# Exploring a minibinder interface on CheY

The target is chemotaxis protein CheY from the Bacteroidota/Chlorobiota group: MKKKILIIDDDSDIIEALKLFLEAKGYEVKGETKPSKAIELFNSFKPDLAILDVMMDEPDEGFFIAQKIKKINPSCPLIIYSSISKALGYDFAKSEVIVAEDFVDKPADPNVLLDLLNKYLGGSNYD

The starting design is a 70-residue minibinder: GEEKEYNVEGRLKLKNGEFETVREVVESKKLLKRAISMLYFSKGREIVVSQADEVKEFVKNKKNVKVVEQ

The binder's first helix lies against a hydrophobic patch formed by target F63, F64, I84, L88, F92 and F103, bordered by target M55, P59 and D60. The binder's first two strands meet the target segment from Y90 to E96.

All structures and binding outcomes here are computed predictions, with no affinity measurements behind them. Each mutant is compared with the baseline, the best design so far, and its replacements carry forward only if it becomes the new baseline.

## R34→N + F41→M

Q: Binder R34 touches target M55 and P59 and hydrogen-bonds to the M56 backbone, while binder F41 rests on target D60, F63 and F64. What does R34→N + F41→M do?

A: The modelled interaction gets much weaker, and the binder cannot be placed reliably. Lost reach at position 34 or lost aromatic packing at 41 could be responsible.

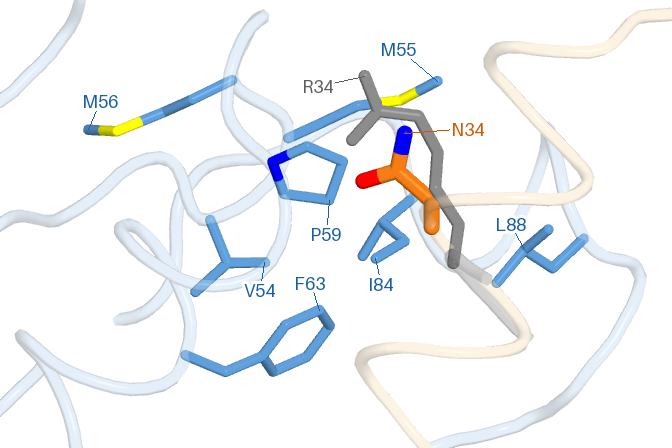
R34→N near target M55, M56 and P59, with the old side chain gray, the new one orange and target residues blue. Here and below, any dashes link polar atoms that lie close in one sampled model; only those that persist from model to model count as bonds in the text.

## V22→Y + M38→L

Q: Binder V22 touches target Y90, and binder M38 sits among target F63, I84, F92 and F103. How does V22→Y + M38→L fare?

A: The modelled interaction is essentially unchanged. Binder Y22 contacts target L88, Y90 and F92 and hydrogen-bonds to the L88 backbone, while binder L38 trades target F103 for L88. Gains and losses may cancel, or both may be minor.

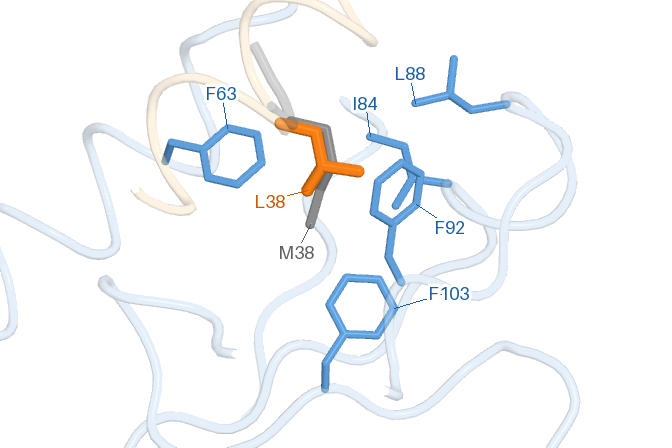
M38→L among target F63, I84, L88, F92 and F103.

## R34→Y + M38→L + S42→A

Q: Along the binder's first helix, R34 meets target M55, M56 and P59, M38 occupies the hydrophobic patch, and S42 grazes target S95, E96 and I98. What follows from R34→Y + M38→L + S42→A?

A: A weaker modelled interaction results. Binder Y34 adds target I84, binder L38 misses target F103, and binder A42 makes little contact. Binder L12 and S37 stop packing against target Y90 and P59, respectively, suggesting that the binder sits less snugly.

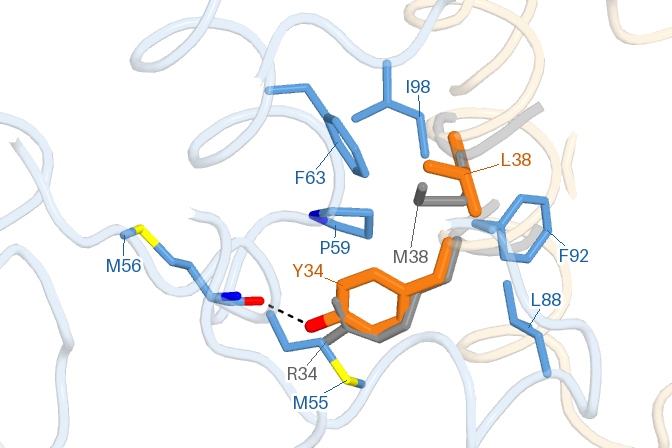
R34→Y + M38→L with target M55, P59, F63 and F92.

## L14→F + F58→I

Q: Binder L14, in the first strand, touches target K94. Binder F58, in the second helix, covers target P59 and D60. What happens with L14→F + F58→I?

A: The modelled interaction weakens. Binder F14 reaches target Y90, K94 and S95, but binder E20 loses its packing on Y90 and its salt bridge to K94. Binder I58 has no lasting contact. The new ring may crowd E20, while isoleucine seems too short to reach the target.

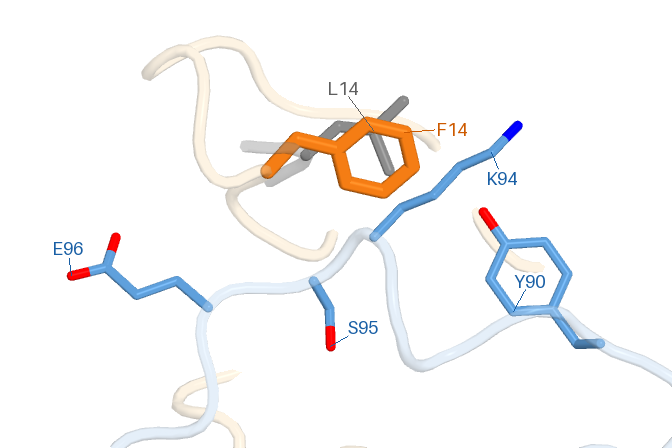
L14→F beside target Y90, K94 and S95.

## K13→Y + L14→K + V22→F

Q: Binder K13 forms a backbone-to-backbone hydrogen bond with target E96, and binder L14 and V22 touch target K94 and Y90, respectively. How does K13→Y + L14→K + V22→F compare?

A: This mutant's modelled interaction is weaker. Binder F22 contacts target L88, Y90 and F92, but binder Y13 and K14 only skim the surface. The hydrogen bonds to the backbone of target A93, K94 and E96 disappear, so the first strand probably slips out of alignment.

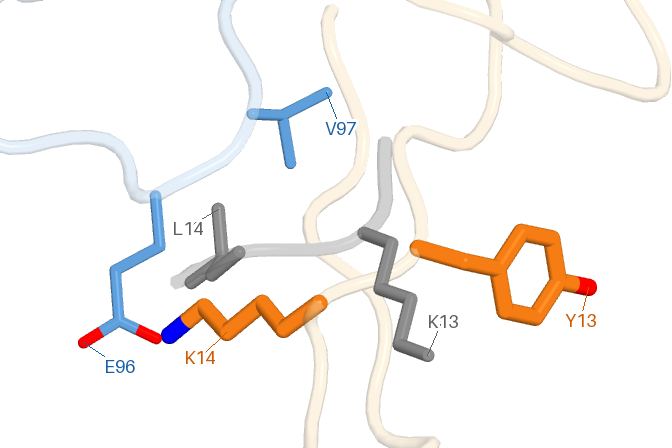
K13→Y + L14→K near target E96 and V97, with the old binder overlaid on the new pose.

## K13→I + K15→Y + F58→Y

Q: Binder K13 pairs with target E96, and binder F58 covers target P59 and D60. Binder loop residue K15 bonds to the backbone of target A93 and K94 and forms a salt bridge with D102. What comes of K13→I + K15→Y + F58→Y?

A: The modelled interaction loses strength. Binder Y15 hydrogen-bonds to the target S95 backbone and binder Y58 to target D60, while binder I13 hardly meets target E96. The new bonds apparently do not make up for those formed by the lysine residues.

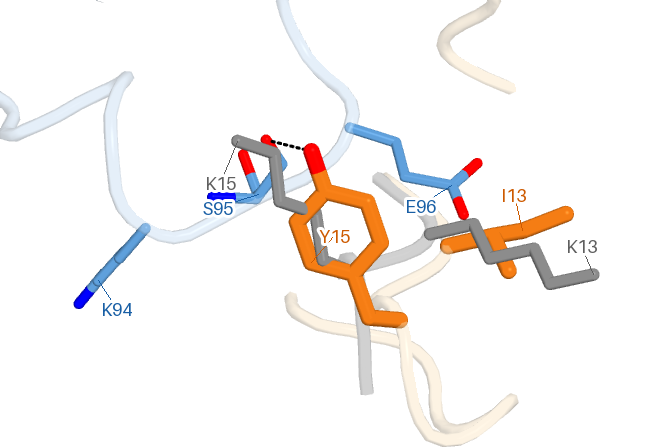
K13→I + K15→Y near target K94, S95 and E96, with the old binder overlaid on the new pose.

## L14→E + K33→I

Q: Binder L14 lies against target K94, and binder K33, in the first helix, against target P59. What is the effect of L14→E + K33→I?

A: The modelled interaction becomes far weaker, with no dependable arrangement of the complex. A charge at a packing position may be costly, but there are no contacts to show which replacement matters.

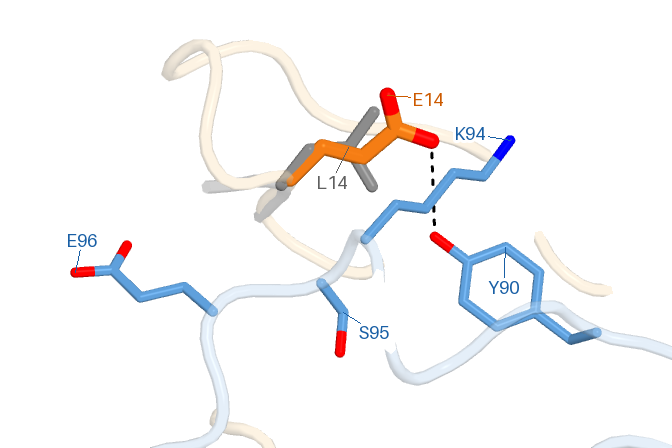
L14→E beside target Y90, K94, S95 and E96.

## K33→E + M38→L

Q: Binder K33 touches target P59, and binder M38 reaches target F63, I84, F92 and F103. Where does K33→E + M38→L lead?

A: The modelled interaction holds about level. Binder E33 still touches target P59, suggesting that charge matters little there. Binder L38 keeps the patch except for target F103, so that contact looks dispensable.

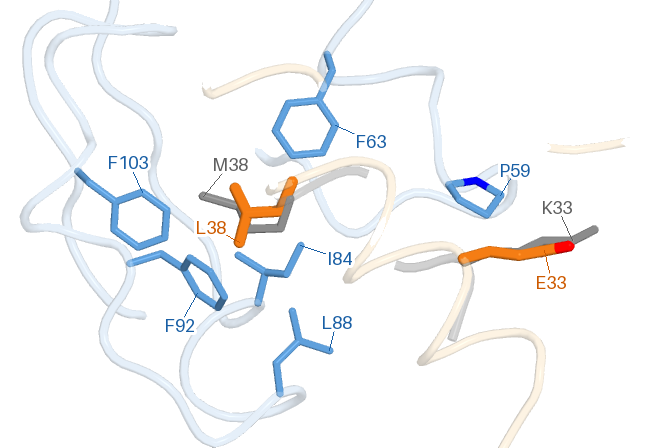
K33→E + M38→L with target P59, F63, I84, F92 and F103.

## K33→L + R34→H + E57→D

Q: Binder K33 and R34 both touch target P59, with R34 also engaging target M55 and M56. Binder E57, in the second helix, has no regular target partner. What does K33→L + R34→H + E57→D do?

A: The modelled interaction gets stronger, and this mutant becomes the baseline. Binder L33 and H34 keep their predecessors' contacts, and binder D57 remains unengaged, so the contacts do not explain the gain. Leucine and histidine may suit the nonpolar proline and methionine better than long, charged side chains do.

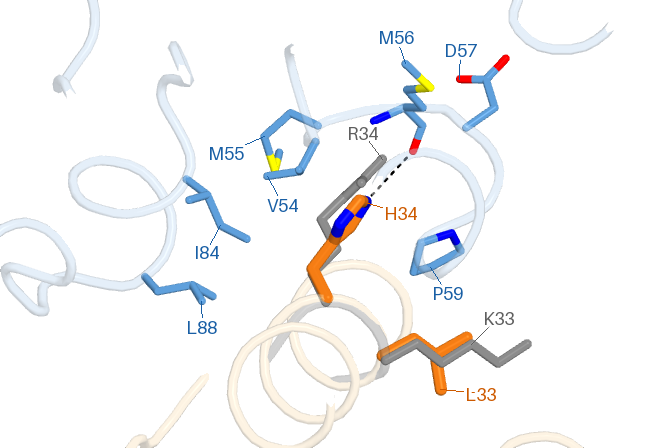
K33→L + R34→H beside target M55, M56 and P59.

## L33→W + S42→I

Q: Binder L33 rests on target P59, and binder S42 brushes target E96, V97 and I98. How does L33→W + S42→I fare?

A: Against the new baseline, the modelled interaction is weaker. Binder W33 keeps target P59, and binder I42 packs against target F92 and V97. These contacts reveal no clear penalty, though tryptophan may be too bulky here.

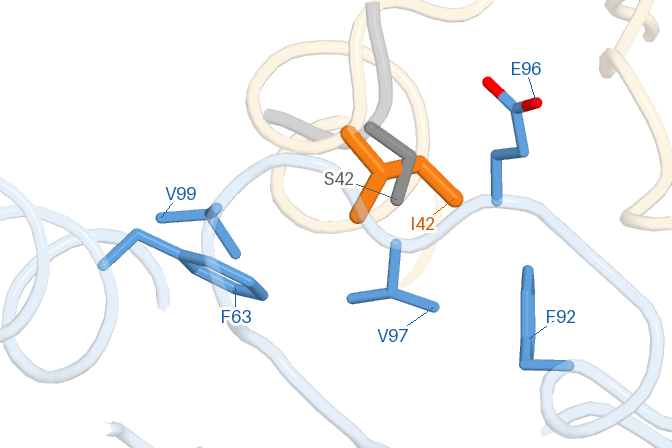
S42→I near target F63, F92, E96 and V97.

## E24→K + S42→I

Q: Binder E24, in the second strand, lightly touches target L88, G89 and Y90, as binder S42 does target E96, V97 and I98. What happens with E24→K + S42→I?

A: The modelled interaction strengthens, and both replacements join the baseline. Binder K24 packs against target G89 and Y90 and hydrogen-bonds to the G89 backbone, while binder I42 again meets target F92 and V97. Binder K13 loses a salt bridge to target E96. Unlike glutamate, lysine can donate a side-chain hydrogen bond, which probably helps. Since S42→I also occurs in the previous mutant, its own contribution is uncertain.

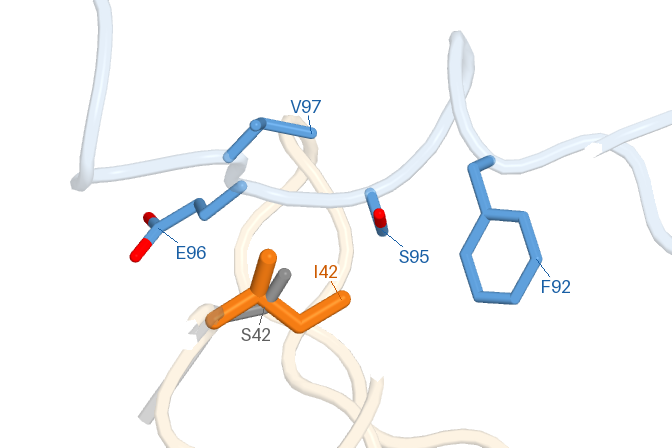
S42→I near target F92, S95, E96 and V97.

## K13→R + L39→Q + F41→M

Q: Binder K13 pairs with target E96, binder L39 grazes target F92, and binder F41 contacts target D60, F63, F64 and Q67. What follows from K13→R + L39→Q + F41→M?

A: The modelled interaction weakens sharply, and no trustworthy pose emerges. A second large loss involving F41→M points toward the missing ring, although a polar glutamine beside the hydrophobic patch could also hurt.

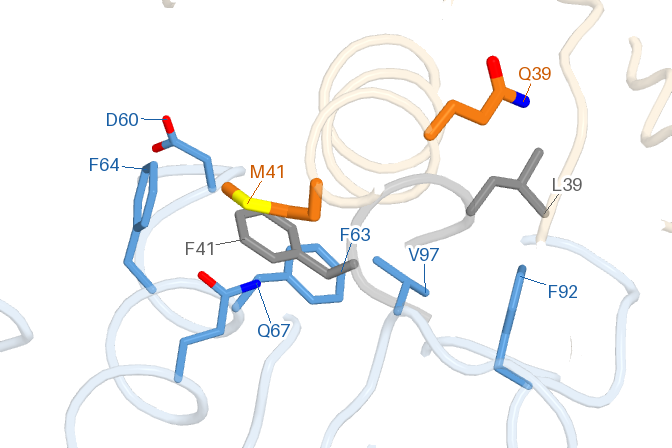
L39→Q + F41→M with target F63, F64, Q67 and F92.

## V22→W + H34→Y + K43→I

Q: Binder V22 touches target Y90, binder H34 engages target M55, M56 and P59, and binder loop residue K43 leans on target I98. How does V22→W + H34→Y + K43→I compare?

A: A much weaker modelled interaction results. Binder W22 spreads over target L88, Y90 and F92, binder Y34 keeps histidine's contacts, and binder I43 moves to target F92. Despite new contacts elsewhere, binder K24 loses its hydrogen bond to target G89, and binder S37 its packing on target P59. The larger rings may displace their neighbours.

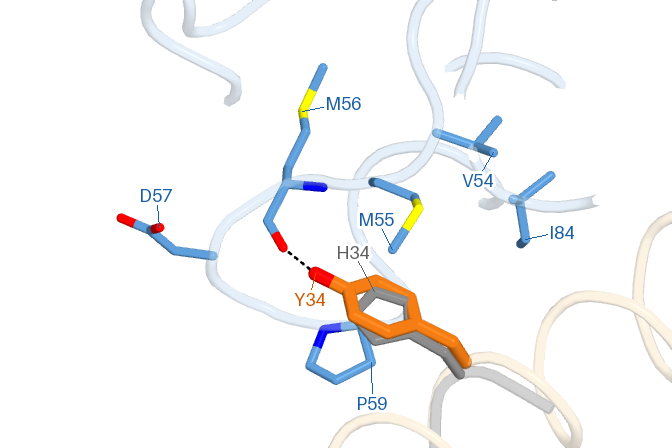
H34→Y beside target M55, M56, P59 and I84.

## K30→M + F58→S

Q: Binder K30, in the first helix, forms a salt bridge with target D57, and binder F58 covers target P59 and D60. What comes of K30→M + F58→S?

A: The modelled interaction gets far weaker, leaving the binder's position uncertain. Methionine cannot form the salt bridge and serine offers little packing surface, so either replacement could loosen this edge of the interface.

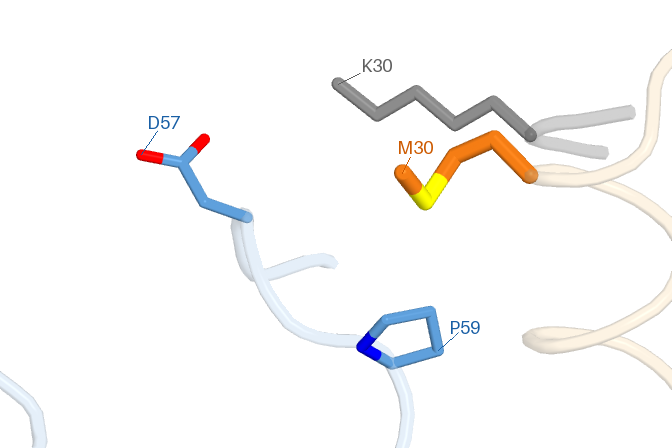
K30→M near target D57 and P59.

## K15→H + F41→R

Q: Binder K15 bonds to the backbone of target A93 and K94, and binder F41 rests on target D60, F63, F64 and Q67. What is the effect of K15→H + F41→R?

A: The modelled interaction is greatly weakened. Binder R41 stays against target F63 and F64 and forms a salt bridge with D60, but binder H15 disengages and binder K13 loses target E96. The added ion pair apparently cannot offset losing both the ring and the strand pairing.

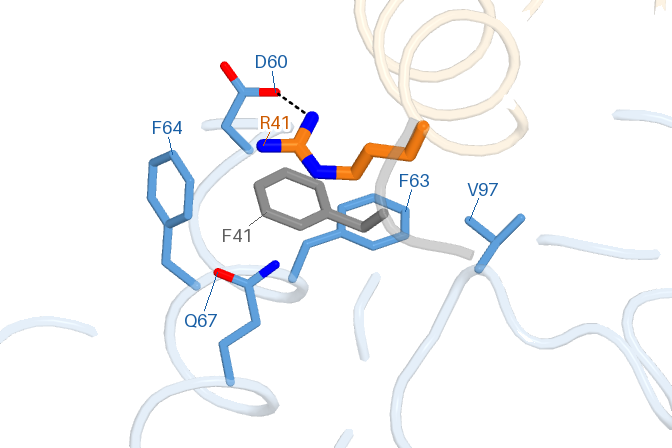
F41→R among target D60, F63, F64 and V97.

## L31→F + A35→L + F41→N

Q: In the binder's first helix, L31 and A35 both touch target L88, and F41 lies on target D60, F63, F64 and Q67. What does L31→F + A35→L + F41→N do?

A: The modelled interaction gets much weaker, without a convincing bound arrangement. The larger side chains may crowd target L88, and small, polar asparagine is probably a poor partner for the target's phenylalanines.

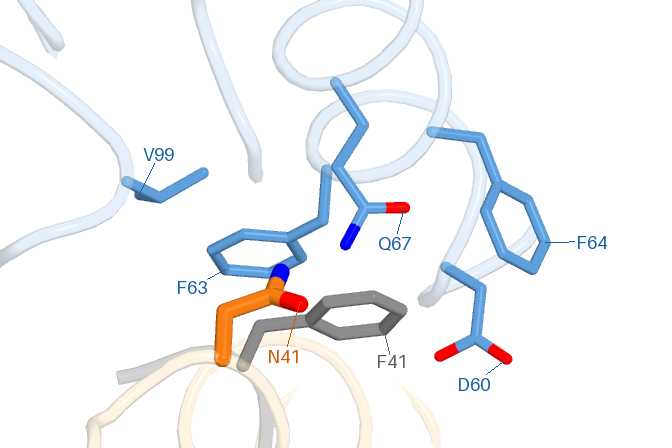
F41→N near target D60, F63, F64 and Q67, with the mutant overlaid on the earlier design's pose.

## The final design

The best design overall carries E24→K + K33→L + R34→H + S42→I + E57→D: GEEKEYNVEGRLKLKNGEFETVRKVVESKKLLLHAISMLYFIKGREIVVSQADEVKDFVKNKKNVKVVEQ

Its modelled interaction is far stronger than the starting design's, and its interface is predicted with confidence.

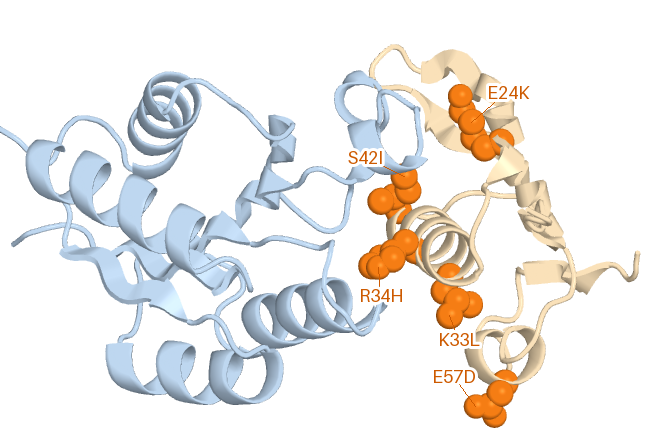
The final complex, with the target pale blue, the binder pale orange and side chains that differ from the start as orange spheres.

## What this target wants from a binder

Because every mutant combines replacements, preferences at single positions are inferences. The predictions favor a nonpolar helix face on the target's hydrophobic patch: aromatic binder F41 against target F63 and F64, methionine or leucine at binder position 38, and binder L31 and small A35 against target L88. Binder I42 can extend this face to target F92 and V97.

Around target P59, they favor binder L33 with H34, supported by the ring of binder F58. Binder S37 and K62 supply polar partners for target D60, and binder K30 a positive charge for target D57. On the other side, they favor intact backbone bonds from binder K13 and K15 to target A93, K94 and E96, leucine at binder position 14, and a donor such as binder K24 for target G89. Binder L12, E20 and V22 surround target Y90.

The predictions disfavor combinations that replace binder F41 or F58, disturb binder residues 13 to 15, or introduce tryptophan at 33 or tyrosine at 34. They also argue against adding bulk to gain contacts when it costs existing backbone hydrogen bonds.